# Designing a minibinder for an Okeania C-methyltransferase

The binder covers an exposed strand and a neighbouring, largely hydrophobic helical surface on a C-methyltransferase domain-containing protein from Okeania.

Target sequence: MGAVPATTSAKEESKIISEVENIGDGAVKFNHLFNQLINKWQQKFDEITKKHQKVVVWGAGSKGVTFLTLFKKYNDIEYVVDLNSRKQGMYIGGAGQKIVSPEFLKDYQPEIIIIMNPIYEQEIRQLTYHLGLKSEFILV

Starting 72-residue minibinder: QELPEGHIPVSARLVLRPGRPPEVHLVLLSPDGERSEQVIRLPGASLREARDRLREYMRPGRDFQRRFIGPR

Modelled complex:
């Protein structure tokens, strides 16, 4: 018995769906790709933790905030680098990382730098080279 | 109204009922991959305003797809 009587629900919910927006090829495909992303980074952070490596994120814009919030449970990232002096000294909302200048990294010496905006990769590599860092870079 | 931290909107519907304010019904993905639904009531909103709000609520989902998922 799976049939639903039309008389009760239809009349009480005389509603009109006017606009629909879905991500990707519908929520199902997006959900699969989302879970793949989560699993990929969970593995990466697990390995980083096992190797006792220090990690920073470069970029405290909306992409960086989203990344840090999404993966809050999977990592111990304490610092986010941003060139904008107005952001330096502030903290990432919800996730709690401190926003620092590139010069902070001279003392911190992270083994890994996660770059939020790949378009800035070469600039970041040049700057960190001048700071004396030997970090590995991961692009997002 | 702010979306829950870390949740990604993946679907939105604009629901209209006679005598009731417009509603935006969102489906969200949590950081754990779980789906949830949120209903946002828009008292006083015109139809155009409600459509604009739907688009704005979905912006984080579109941005997330573009920034983290890449090509379909």

The binder's first strand pairs with target residues I16 to I23, while its helix lies across target F30, L33, F34 and L37. All structures and outcomes here are computed, with nothing measured in a laboratory. Each candidate makes replacements in the template, the best binder so far, and is compared with it.

## I69→S

What does serine do at this helix position?

Result: It is predicted to be deleterious. Binder I69 rests against target L33, and the candidate cannot be placed reliably. A small polar group probably covers that hydrophobic spot poorly.

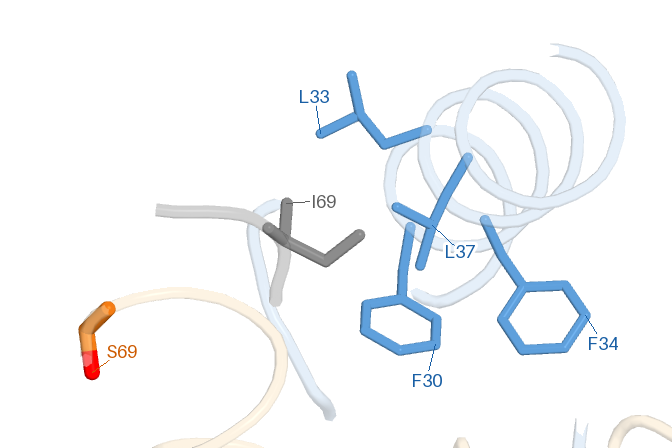
I69→S overlaid on the template's pose, with the old side chain gray, the new one orange and target F30, L33, F34 and L37 blue. These views use one predicted model apiece and draw its polar contacts as dashes; the description keeps to bonds found in a majority of the models.

## M58→H

How does histidine fare earlier in the helix?

Result: The modelled interaction gets weaker. Binder M58 lies against target E21 and I23. No dependable pose emerges, but flexible methionine may fit there better than a polar ring.

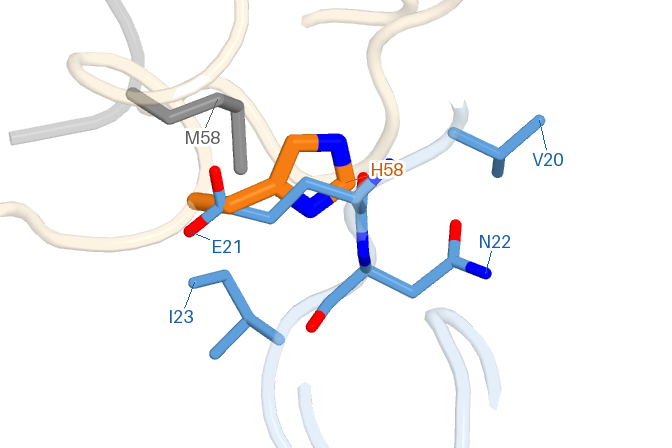
M58→H overlaid on the template's pose, beside target E21 and I23.

## E37→Y + F64→L + Q65→F

What follows from changing the third strand and helix together?

Result: The combination is predicted to be damaging. Binder E37 has no steady contact, Q65 meets target I23 and F30, and F64 nestles among target F30, F34, L37, T66 and L70. Losing that ring is a plausible cause, though the new pose is uncertain and no replacement is isolated.

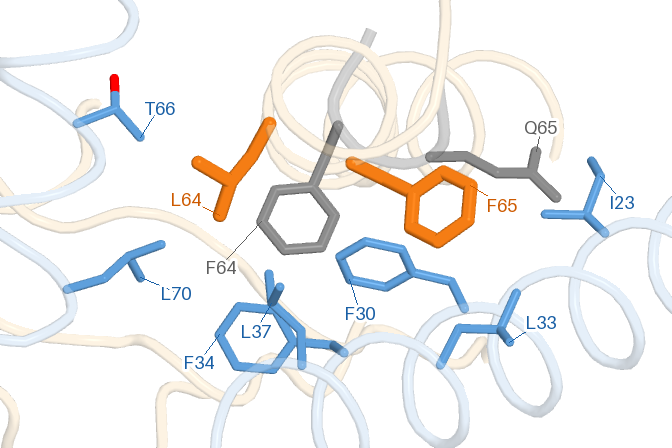
F64→L + Q65→F near target I23, F30, F34 and L37.

## Q65→H

What happens with histidine at helix position 65?

Result: It is predicted to be beneficial, and this candidate becomes the template. H65 keeps glutamine's contacts with target I23 and F30 and adds G24. Its compact ring may suit this junction between strand and helix.

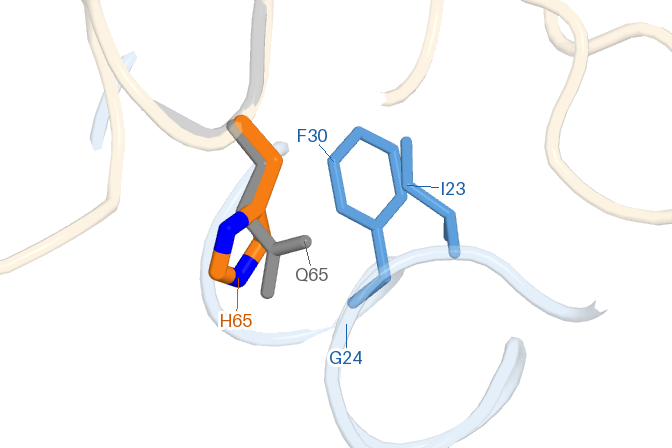
Q65→H with target I23, G24 and F30.

## L14→Y + R20→Q + R67→E

How do these strand, loop and helix replacements fare?

Result: The modelled interaction gets much weaker, leaving no trustworthy pose. In the template, L14 pairs with target S18 and E19, R20 forms a salt bridge with target E13, and R67 hydrogen-bonds to target S62 and K63. Disturbing any of these could contribute.

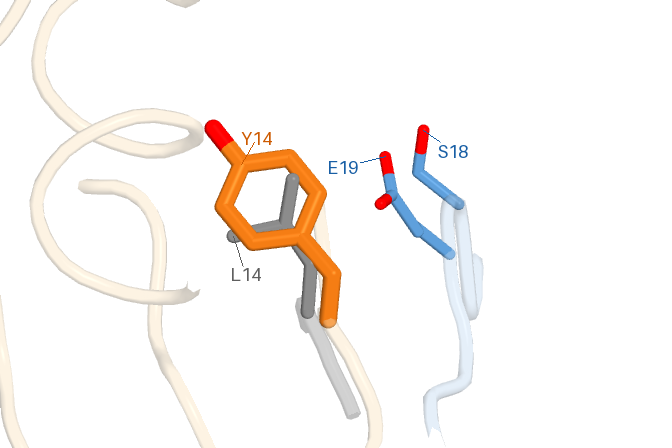
L14→Y overlaid on the template's pose, beside target S18 and E19.

## A12→I + L29→S + R67→Q

What comes of altering the first two strands and the helix?

Result: This is predicted to be deleterious. The pose shifts, breaking backbone hydrogen bonds from binder positions 10 and 12 to target I23 and E21. Binder S29 keeps target F34 but loses F30, while Q67 keeps target K63 but loses S62. Disrupted strand pairing may be part of the cost.

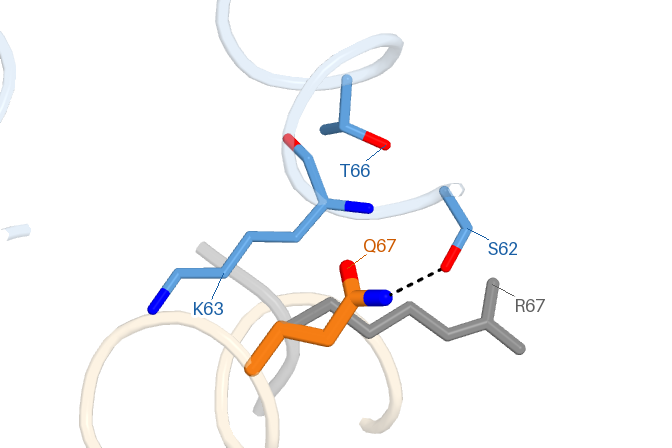
R67→Q near target S62, K63 and T66, with the template overlaid on the new pose.

## L29→V

What does valine alone do in the second strand?

Result: The modelled interaction gets weaker. Leucine reaches target F30 and F34, whereas valine reaches only F34, suggesting that length matters here.

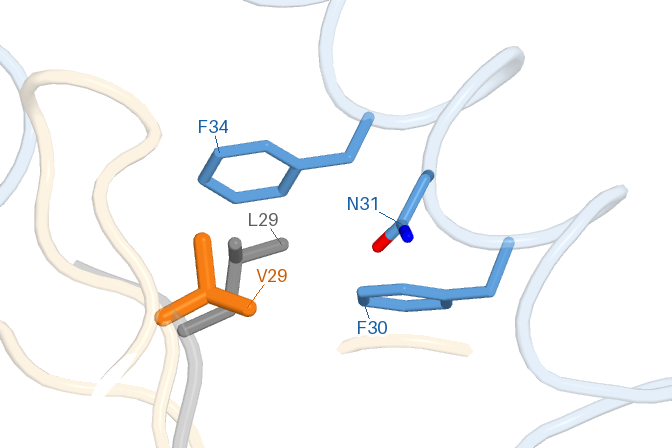
L29→V with target F30, N31 and F34.

## S30→T

How does threonine fare one position along?

Result: It is predicted to be damaging. Both serine and threonine merely graze target F34, so the contacts offer no explanation.

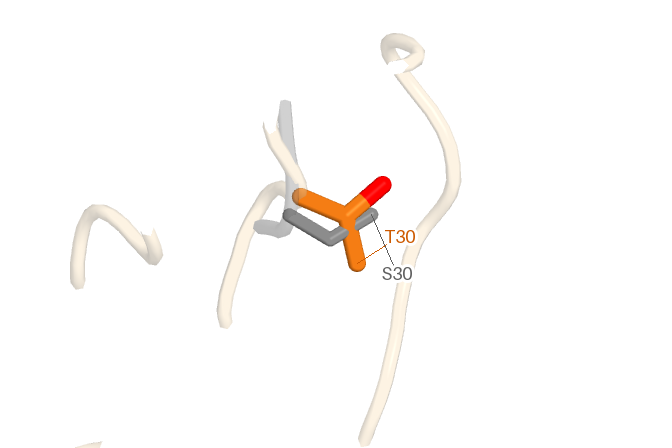
S30→T, with no target residue near enough to draw.

## R35→L + L47→Q + I69→F

What follows from this third-strand replacement and two in the helix?

Result: The modelled interaction gets much stronger, and all three enter the template. Binder I69 touches target L33 and L37, while F69 also reaches F30 and F34. Binder L35 settles against target N31, which arginine only brushes, and position 47 stays marginal to target S18. Fuller hydrophobic coverage is a likely contributor, although F69 is not tested alone.

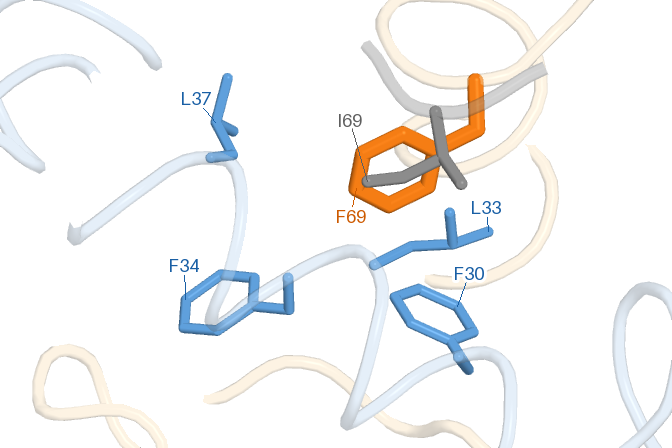
I69→F with target F30, L33, F34 and L37.

## S11→N + R13→Q + F69→E

What happens with two amides in the first strand and glutamate in the helix?

Result: The set is predicted to be severely deleterious. The binder adopts a different pose: position 11 moves from target N22 to T66, position 13 moves from near target K15 to S62, and E69 has no stable partner. A charge probably suits the hydrophobic patch poorly, but the amides may also matter.

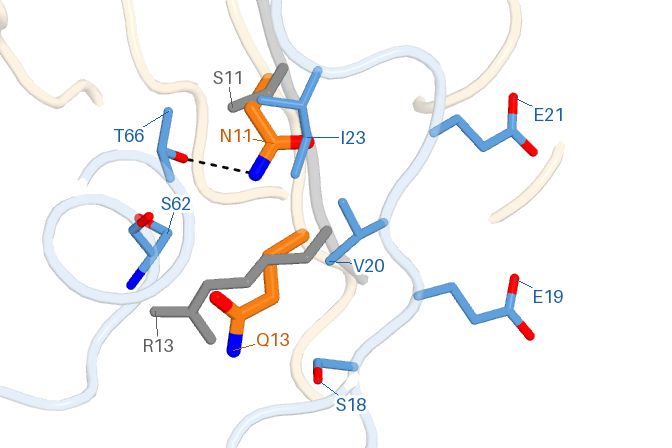
S11→N + R13→Q with target E21, I23, S62 and T66, the template overlaid on the new pose.

## I8→V

What does valine do early in the first strand?

Result: It is predicted to be highly damaging. Binder I8 leans on target F34, while V8 meets F30 instead. Binder R17 and L35 also lose target K15 and N31, respectively, hinting that one missing carbon alters the wider fit.

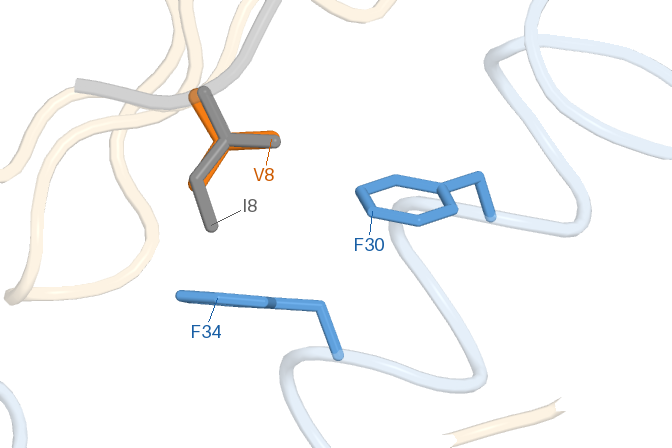
I8→V with target F30 and F34.

## L14→M + L16→M + G61→A

How do two first-strand methionines and a helix alanine fare?

Result: The modelled interaction gets far weaker. Binder M14 keeps target E19 but loses S18, and the backbone partner of position 16 switches from target I16 to I17. Binder A61 makes closer contact with target I23 than glycine does. Distorted strand pairing may be responsible.

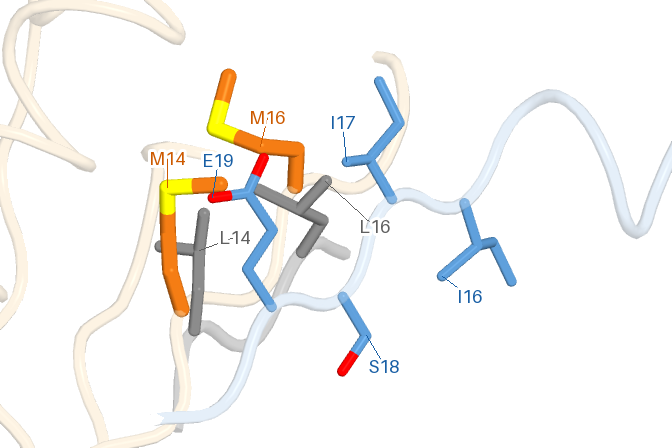
L14→M + L16→M along target I16, I17, S18 and E19.

## V10→A + R13→E + L35→V

What comes of two smaller side chains and a charge reversal in the strands?

Result: This is predicted to be advantageous, and all three are carried forward. Binder A10 retains target I23 and F30 but loses A27, while V35 only skims target N31. Binder E13 lies on target I17, replacing an arginine near target K15. Relief of that charge repulsion could help, though its share is unknown.

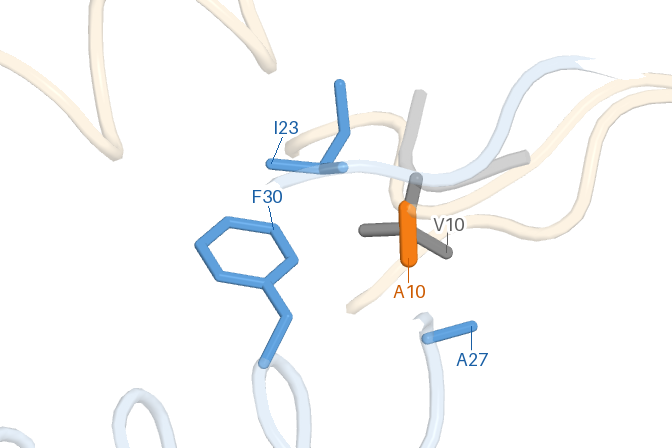
V10→A with target I23, A27 and F30.

## A10→P

What does proline do at this strand position?

Result: It is predicted to be strongly deleterious. P10 keeps the backbone bond to target I23 and adds contact with A27, yet binder L14 loses its bond to target S18. Proline's constrained backbone may strain the pairing further along.

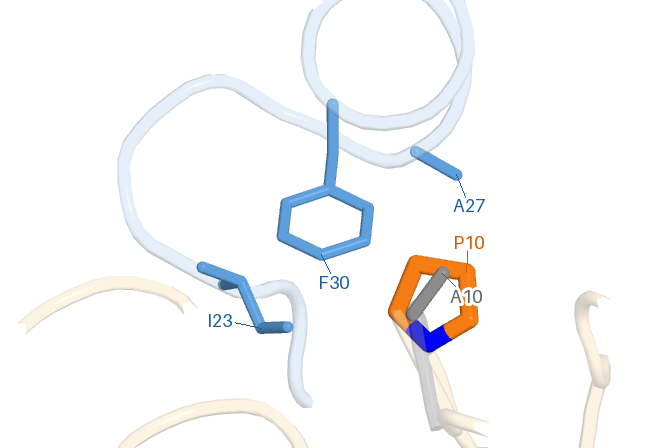
A10→P with target I23, A27 and F30.

## E13→V + L14→G + S30→T

How do these replacements in the first two strands fare?

Result: Together they are predicted to be neutral, and the template stays. Binder V13 still touches target I17, and G14 preserves backbone bonds to target S18 and E19, suggesting that pairing here does not require leucine. The contacts do not explain why S30→T is tolerated in this company.

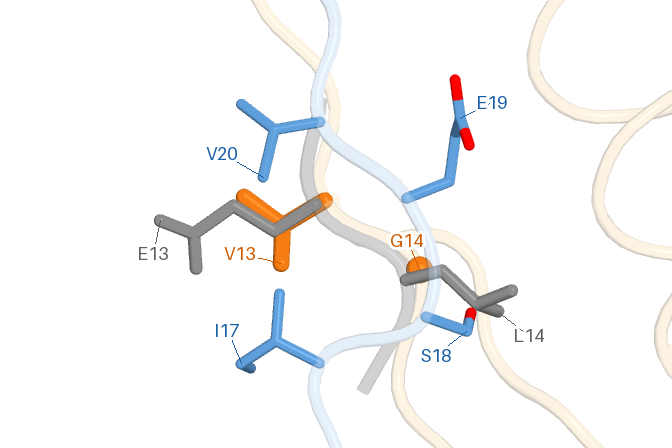
E13→V + L14→G along target I17, S18, E19 and V20.

## A10→S + V15→D + P18→D

What follows from more polarity in the first strand and adjoining loop?

Result: The modelled interaction gets weaker. Binder S10 adds a hydrogen bond to target N31, and D15 stays against target K15. However, D18 largely loses proline's contact with target S14, and binder L54 leaves target E19. The lost packing may outweigh the new bond.

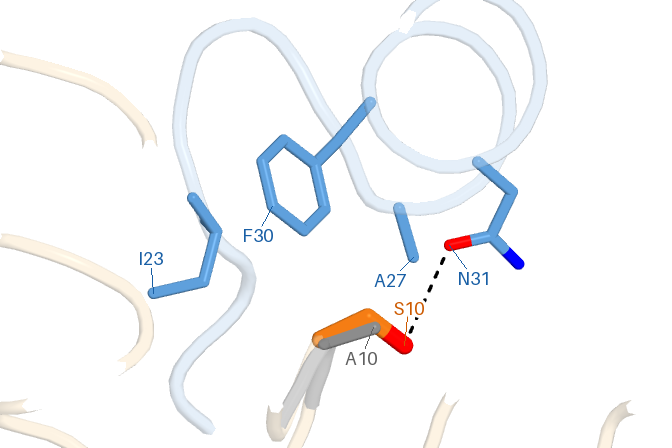
A10→S with target I23, A27, F30 and N31.

## The final design

The best design carries V10→A + R13→E + R35→V + L47→Q + Q65→H + I69→F. Its interface is confidently modelled, and its predicted interaction is much stronger than the starting binder's.

Final sequence: QELPEGHIPASAELVLRPGRPPEVHLVLLSPDGEVSEQVIRLPGASQREARDRLREYMRPGRDFHRRFFGPR

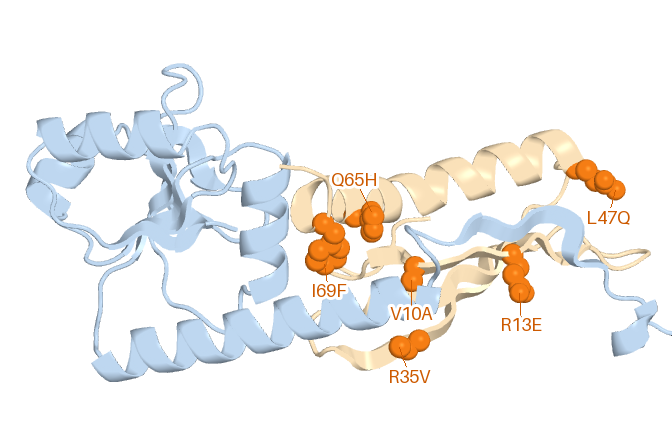
The final complex, with the target pale blue, the binder pale orange and side chains that differ from the start as orange spheres.

## What this target wants

The predictions favor a binder strand whose backbone at positions 10, 12, 14 and 16 pairs with the target's exposed strand. Alanine is accommodated at 10, and glutamate or valine at 13 avoids placing a positive charge beside target K15.

Over the target's helices, they favor broad hydrophobic coverage: binder I8 and L29, with aromatic F64, F68 and F69. Evidence for F64 and F69 comes from combined replacements, and for F68 from contacts alone. Near target I23, they prefer binder M58 and H65.

They argue against shortening binder positions 8 or 29, proline at 10, threonine alone at 30, a small polar or acidic residue at 69, and combinations that pull the paired strands out of alignment.